User: The target is a four helix bundle protein from Chitinophagaceae: MRDFKKLLVWQKGIDLFIYTDKLVRKLPVAERYETCSQLRRAALSIPSNIAEGSAYHSQAQYRIYLERSLGSAFETETVLIAIDKSYPDSYAHEIAYCTSLVLEIQKMLMAFLVKLK

The starting minibinder is: GAVRLEYVAFAGFVASMGQPRTGSLEELKNRVYKPVSKVAVLLGVLDMADAYERVQELYAKVVEAKSFDEVERRARELLAEIGRIDAELERLRR

Here is the predicted structure of the unmutated complex.
Amino acid sequence: MRDFKKLLVWQKGIDLFIYTDKLVRKLPVAERYETCSQLRRAALSIPSNIAEGSAYHSQAQYRIYLERSLGSAFETETVLIAIDKSYPDSYAHEIAYCTSLVLEIQKMLMAFLVKLK
Amino acid sequence: GAVRLEYVAFAGFVASMGQPRTGSLEELKNRVYKPVSKVAVLLGVLDMADAYERVQELYAKVVEAKSFDEVERRARELLAEIGRIDAELERLRR
Repeated sequence: MRDFKKLLVWQKGIDLFIYTDKLVRKLPVAERYETCSQLRRAALSIPSNIAEGSAYHSQAQYRIYLERSLGSAFETETVLIAIDKSYPDSYAHEIAYCTSLVLEIQKMLMAFLVKLK
Repeated sequence: GAVRLEYVAFAGFVASMGQPRTGSLEELKNRVYKPVSKVAVLLGVLDMADAYERVQELYAKVVEAKSFDEVERRARELLAEIGRIDAELERLRR
């Protein structure tokens, strides 16, 4: 399956980016240029790596890019944890929703990677 | 079973697809996406990689559809597969 727009996990990655963008718009102005940029970049890298991997005929290369996407999902989760610890209870709903999406993406990517040997 | 609630929700949506349409083809495809992505997540949680792949393949056919009738037909095929997965999970509980 090499049309990335047909992939459920790619679409969920786009959804995650949209919701992380909504979260970063609510963060204090002091965070706007460092933490917000990091979260947006990490979240966007999830679907971007899936799309980039879809350009390769090689299954080994495709697998590498899906692994990079999983790495970006772990990075996104890490930044969300850092925001939550820095602002306890201030953005709990937004953080919980973004966290649920990125954890779901991790499980989907793991299942996908099993099939790509 | 572990996917029973999502299966029932999707079945209700597919049954509603016979109604007059007021949205675009892409909006209809997005309505298929939401329940199916939840099933796929649960299959990932359950380590059911083969079932995940089958659901993904059938979902791709919904994305490829070029008419409302095609979307409905392919969504019914996808619902049938999720129903088989639900039945398999119920059998394993016994």

Expert: All structures and binding changes here are computed predictions, not measurements.

User: With the starting design as the template, does Y52N plus E53K gain or lose affinity?

Expert: It is predicted to lose a great deal, leaving no reliable bound pose. On the binder's third helix, Tyr52 rests against target Met108, Ala111 and Phe112, while Glu53 forms a salt bridge with target Lys115. Asparagine offers less hydrophobic surface and lysine could repel Lys115, so either mutation may be responsible.

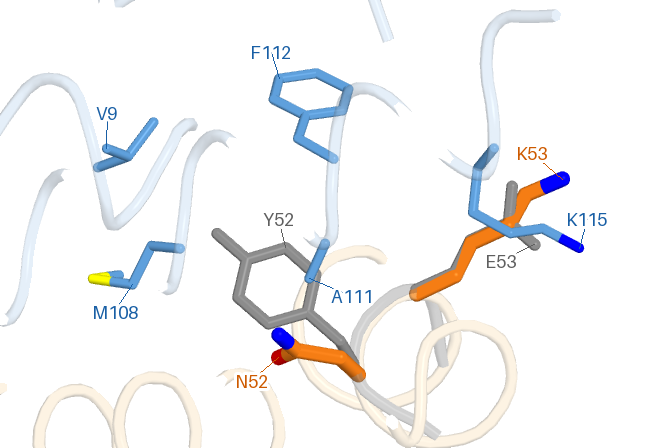
Y52N and E53K overlaid on the template's pose near target Met108, Ala111, Phe112 and Lys115, with old side chains gray, new ones orange and target residues blue. Throughout, dashed lines are the polar contacts of just the one model drawn; the text counts only contacts that most of the models share.

User: Does A40I with E57F tighten or loosen the complex?

Expert: It loosens the modelled complex severely, and no dependable pose emerges. Binder Ala40, on the second helix, only grazes target Leu8 and Met108, and Glu57, on the third, has no lasting contact. Branched isoleucine may not fit, but the two effects cannot be separated.

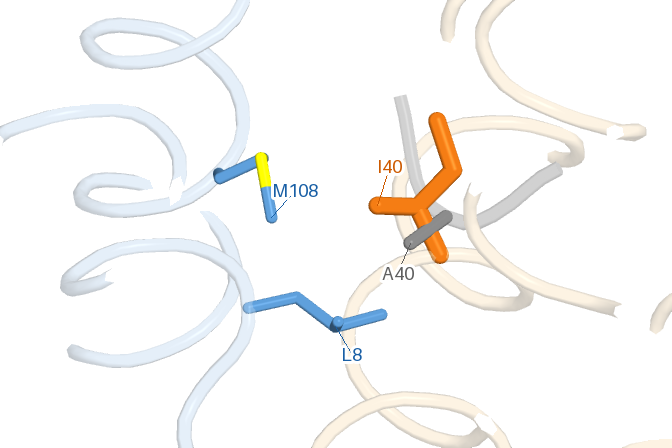
A40I beside target Leu8 and Met108.

User: Does V45E make the binder stick better?

Expert: Yes, predicted binding improves, and this becomes the template. Val45, on the binder's second helix, lies against target Lys107. Glutamate keeps that contact and adds a salt bridge, which probably explains the gain.

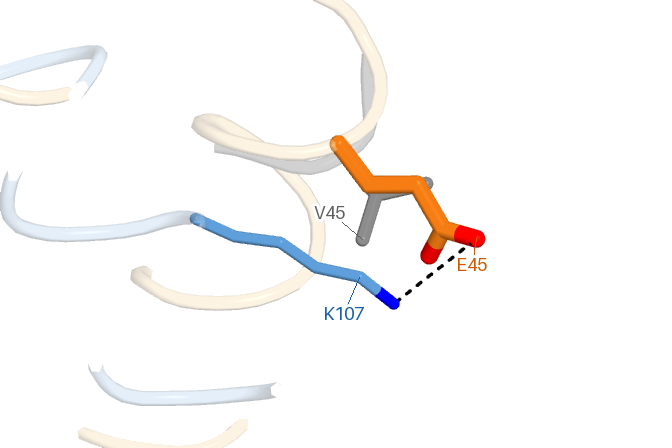
V45E beside target Lys107.

User: Does V41L gain or lose affinity?

Expert: It loses heavily in the prediction, with no trustworthy pose. Binder Val41, also on the second helix, sits against target Glu104 and Met108. Leucine is likewise hydrophobic but reaches farther, so it may fit this spot poorly.

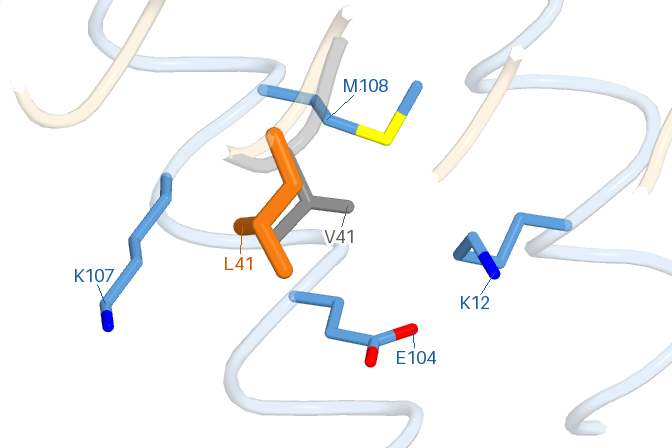
V41L among target Lys12, Glu104, Lys107 and Met108.

User: Does V41A tighten or loosen the complex?

Expert: It tightens the modelled complex and is carried forward. Alanine still touches target Glu104 and Met108. Elsewhere, binder Ser37 gains a hydrogen bond to target Lys12, Lys38 a salt bridge to Glu104, and Ala49 a contact with Ala111. Binder Glu45 loses its packing and salt bridge with Lys107, and Tyr59 its hydrogen bond to Gln11. The smaller side chain may let the helix settle more favorably.

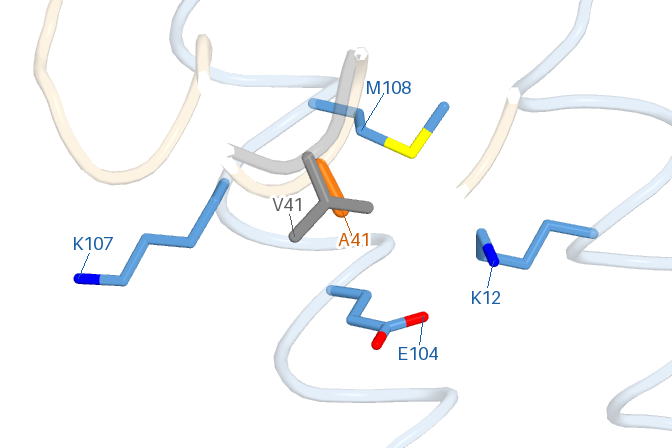
V41A among target Lys12, Glu104, Lys107 and Met108.

User: Does K38I with E45K improve binding?

Expert: No, predicted binding is far worse, without a credible pose. Isoleucine cannot keep binder Lys38's salt bridge to target Glu104. Binder Glu45 now only brushes target Lys107, but lysine there would bring like charges together. Either could contribute.

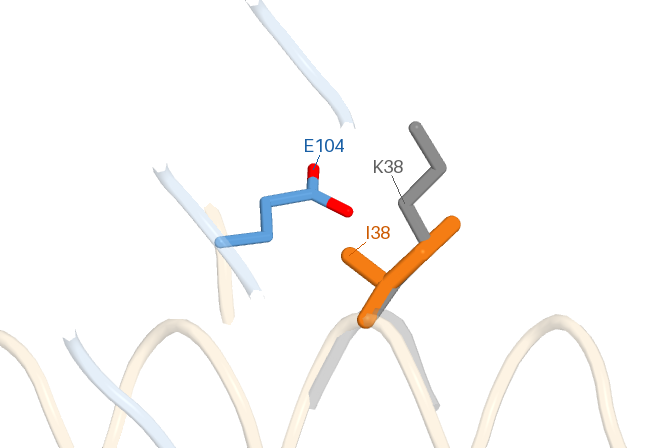
K38I overlaid on the template's pose, beside target Glu104.

User: Does N30Y gain or lose affinity?

Expert: Neither; predicted affinity is about the same, so the template stays. Asn30, on the binder's second helix, has no persistent target contact, whereas tyrosine touches and hydrogen-bonds to target Asp15. Binder Tyr33 adds packing against Lys12 and Asp15, and Glu45 against Lys107, while Ala49 leaves Ala111. The extra contacts bring no clear benefit.

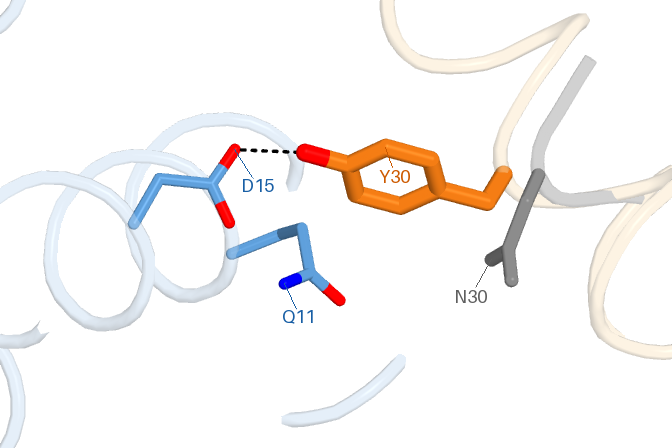
N30Y near target Gln11 and Asp15.

User: Does E6Q tighten or loosen the complex?

Expert: Neither; the modelled complex is about as tight, and the mutation is not kept. Neither glutamate nor glutamine at this spot on the binder's first helix steadily touches the target, so the charge apparently matters little.

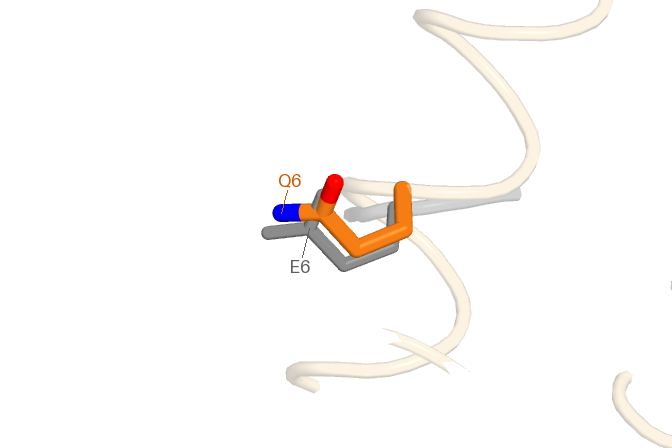
E6Q, with no target residue close enough to draw.

User: Does Y33E make the binder stick better?

Expert: No, it makes predicted binding worse. Tyr33, on the binder's second helix, covers target Leu8 and Gln11 and hydrogen-bonds to Asp15 and the Lys12 backbone. Glutamate gives these up and puts a negative charge near Asp15. That likely outweighs the contacts binder Glu45 gains with Lys107 and Tyr59 with Gln11.

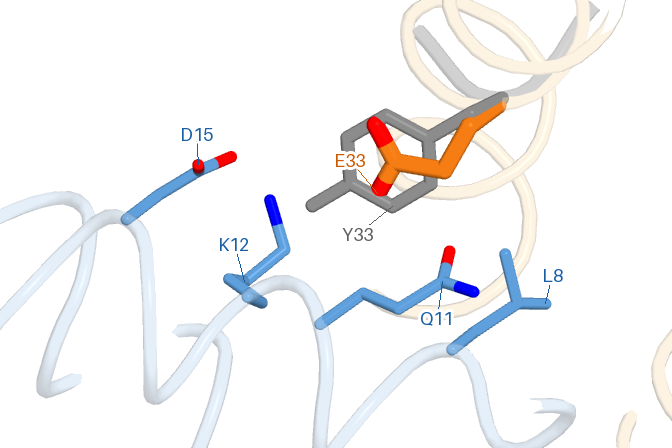
Y33E among target Leu8, Gln11, Lys12 and Asp15.

User: Does A41R with E64S gain or lose affinity?

Expert: It is expected to lose substantially, and no reliable pose is found. Arginine could in principle pair with target Glu104, but may crowd the spot that binder Ala41 occupies against Met108. Serine also removes the salt bridge from Glu64, on the binder's third helix, to target Lys6. Neither can be singled out.

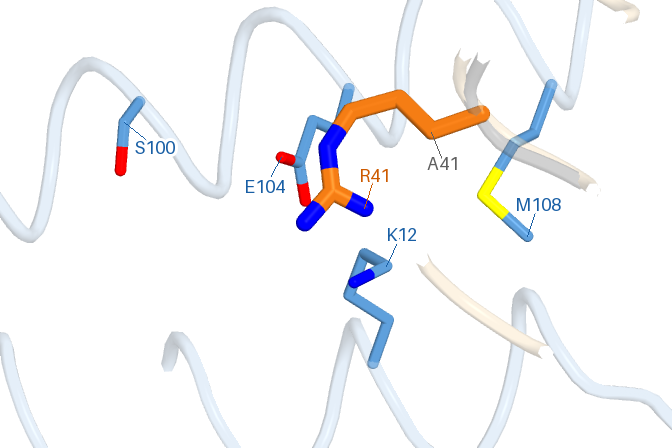
A41R overlaid on the template's pose, near target Lys12, Ser100, Glu104 and Met108.

User: Does L5E with N30Y tighten or loosen the complex?

Expert: It tightens the computed complex, and both mutations enter the template. Binder Tyr30 now lies against target Gln11 and Asp15 and hydrogen-bonds to Asp15. Binder Tyr33 adds packing against Lys12 and Asp15, while Lys38 loses its bridge to Glu104. Since N30Y alone was neutral, L5E seems to contribute, alone or in combination. The contacts do not show how, as neither leucine nor glutamate at this first-helix position steadily touches the target.

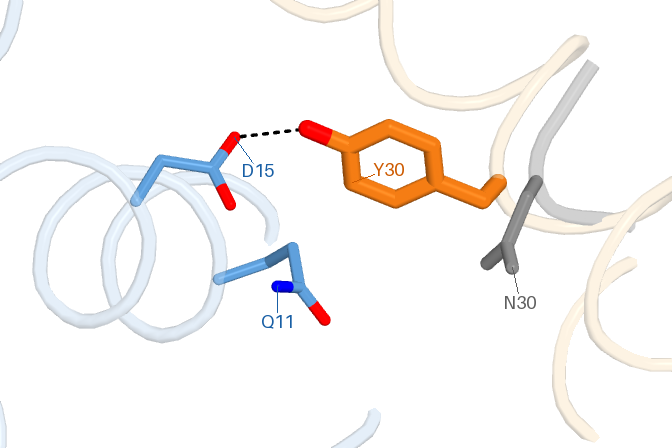
N30Y beside target Gln11 and Asp15.

User: Does A41F improve binding?

Expert: No, predicted binding worsens. Phenylalanine keeps the binder's contacts with target Glu104 and Met108 and also reaches Lys107, but its bulk may hinder close seating. Size is not the whole story, since the smaller leucine disrupted the pose on an earlier template and phenylalanine does not.

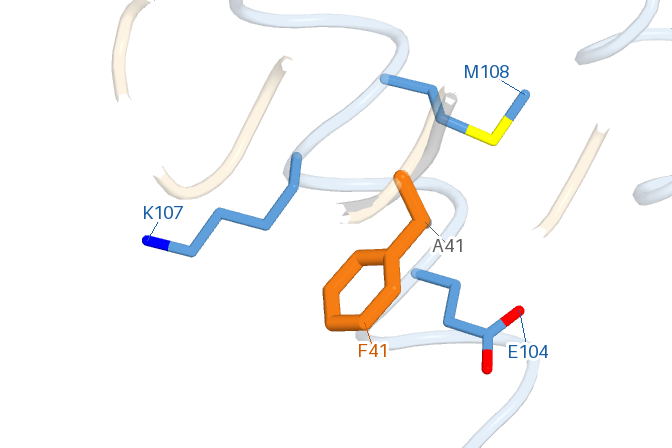
A41F against target Glu104, Lys107 and Met108.

User: Does Y33K with Y59F gain or lose affinity?

Expert: Predicted affinity falls sharply, with no convincing pose. Lysine replaces binder Tyr33's broad ring with a flexible chain and puts a positive charge near target Lys12. Tyr59, on the binder's third helix, rests on target Lys6 and Leu8, and loses only its hydroxyl. Y33K looks the likelier cause, though this step cannot isolate it.

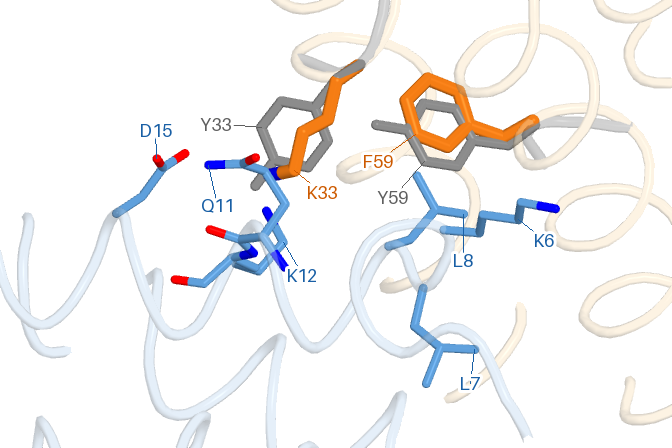
Y33K and Y59F overlaid on the template's pose, near target Lys6, Leu8, Gln11, Lys12 and Asp15.

User: Does Y33F tighten or loosen the complex?

Expert: Neither; modelled binding holds about level, and Tyr33 stays. Phenylalanine still covers target Leu8, Gln11 and Lys12, but loses both hydrogen bonds and the Asp15 contact. This suggests the ring matters more than the hydroxyl.

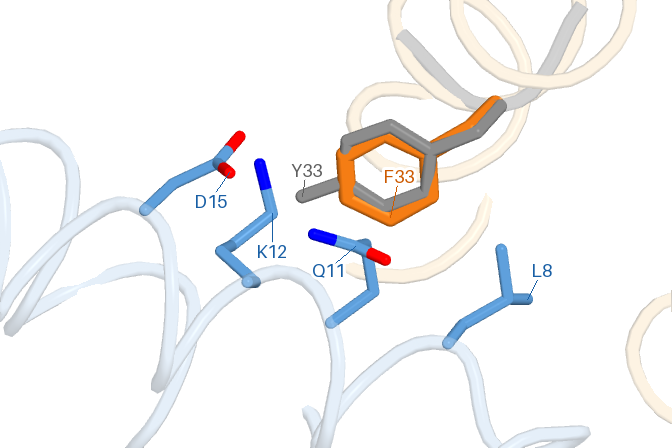
Y33F among target Leu8, Gln11, Lys12 and Asp15.

User: Does E64D make the binder stick better?

Expert: No, predicted binding stays roughly where it was, as does the template. Aspartate is shorter than binder Glu64 but preserves both the packing and the salt bridge with target Lys6, so either acid appears to serve.

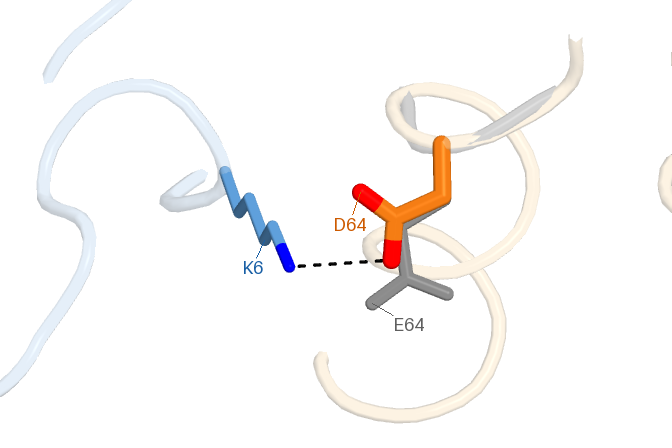
E64D beside target Lys6.

User: Does V63F gain or lose affinity?

Expert: It loses a great deal in the prediction, and the pose becomes unreliable. Val63, on the binder's third helix, fits against target Lys6, as do Tyr59, Ala60 and Glu64. A large ring probably overcrowds that cluster.

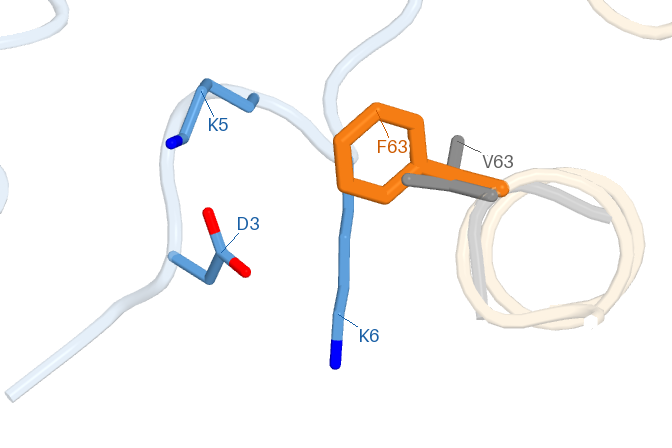
V63F overlaid on the template's pose, near target Asp3, Lys5 and Lys6.

User: Does A41S tighten or loosen the complex?

Expert: Neither; computed binding is about unchanged, and Ala41 stays. Serine touches the same target residues, Glu104 and Met108, suggesting that compactness matters more here than hydrophobicity.

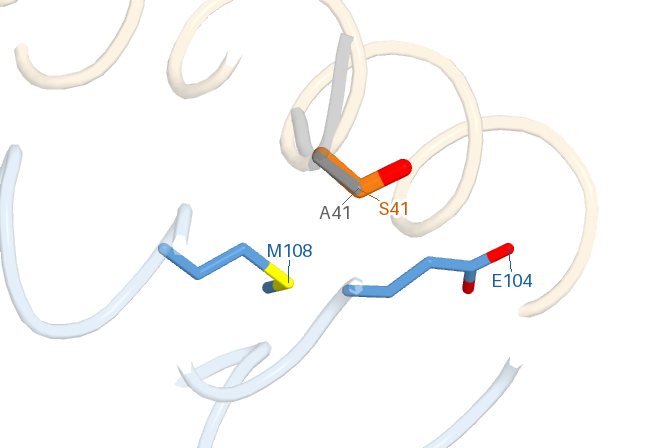
A41S beside target Glu104 and Met108.

User: Which design comes out best overall?

Expert: The one carrying L5E, N30Y, V41A and V45E. It is predicted to bind far better than the start, with a confidently modelled interface.

Its sequence is: GAVREEYVAFAGFVASMGQPRTGSLEELKYRVYKPVSKVAALLGELDMADAYERVQELYAKVVEAKSFDEVERRARELLAEIGRIDAELERLRR

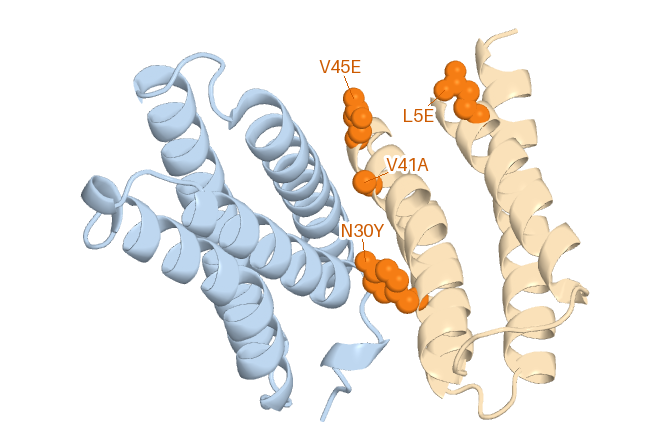
The whole final complex, with the target pale blue, the binder pale orange and side chains that differ from the start as orange spheres.

User: What does this target want from a binder?

Expert: The predictions favor an interface carried by the binder's second and third helices. On the second, they favor an aromatic ring at 33 over target Leu8, Gln11 and Lys12, and alanine or serine at 41 against Glu104 and Met108. Glutamate at 45 helps when introduced, though its bridge to Lys107 does not persist. Tyr30 reaches Asp15, but shows a benefit only alongside Glu5.

On the third helix, they favor compact valine at 63 and an acid at 64, both against target Lys6. Binder Tyr52 covers Met108, Ala111 and Phe112, Asp50 and Glu53 pair with Lys115, Gln56 hydrogen-bonds to the Lys6 and Leu8 backbone, and Tyr59 rests on those same two residues, although no step tests any of these alone.

The predictions argue against larger side chains at 41 or 63, and against trading the ring at 33 for an acid near Asp15. Positive charges facing the target's lysines also look risky, though that evidence comes only from paired mutations.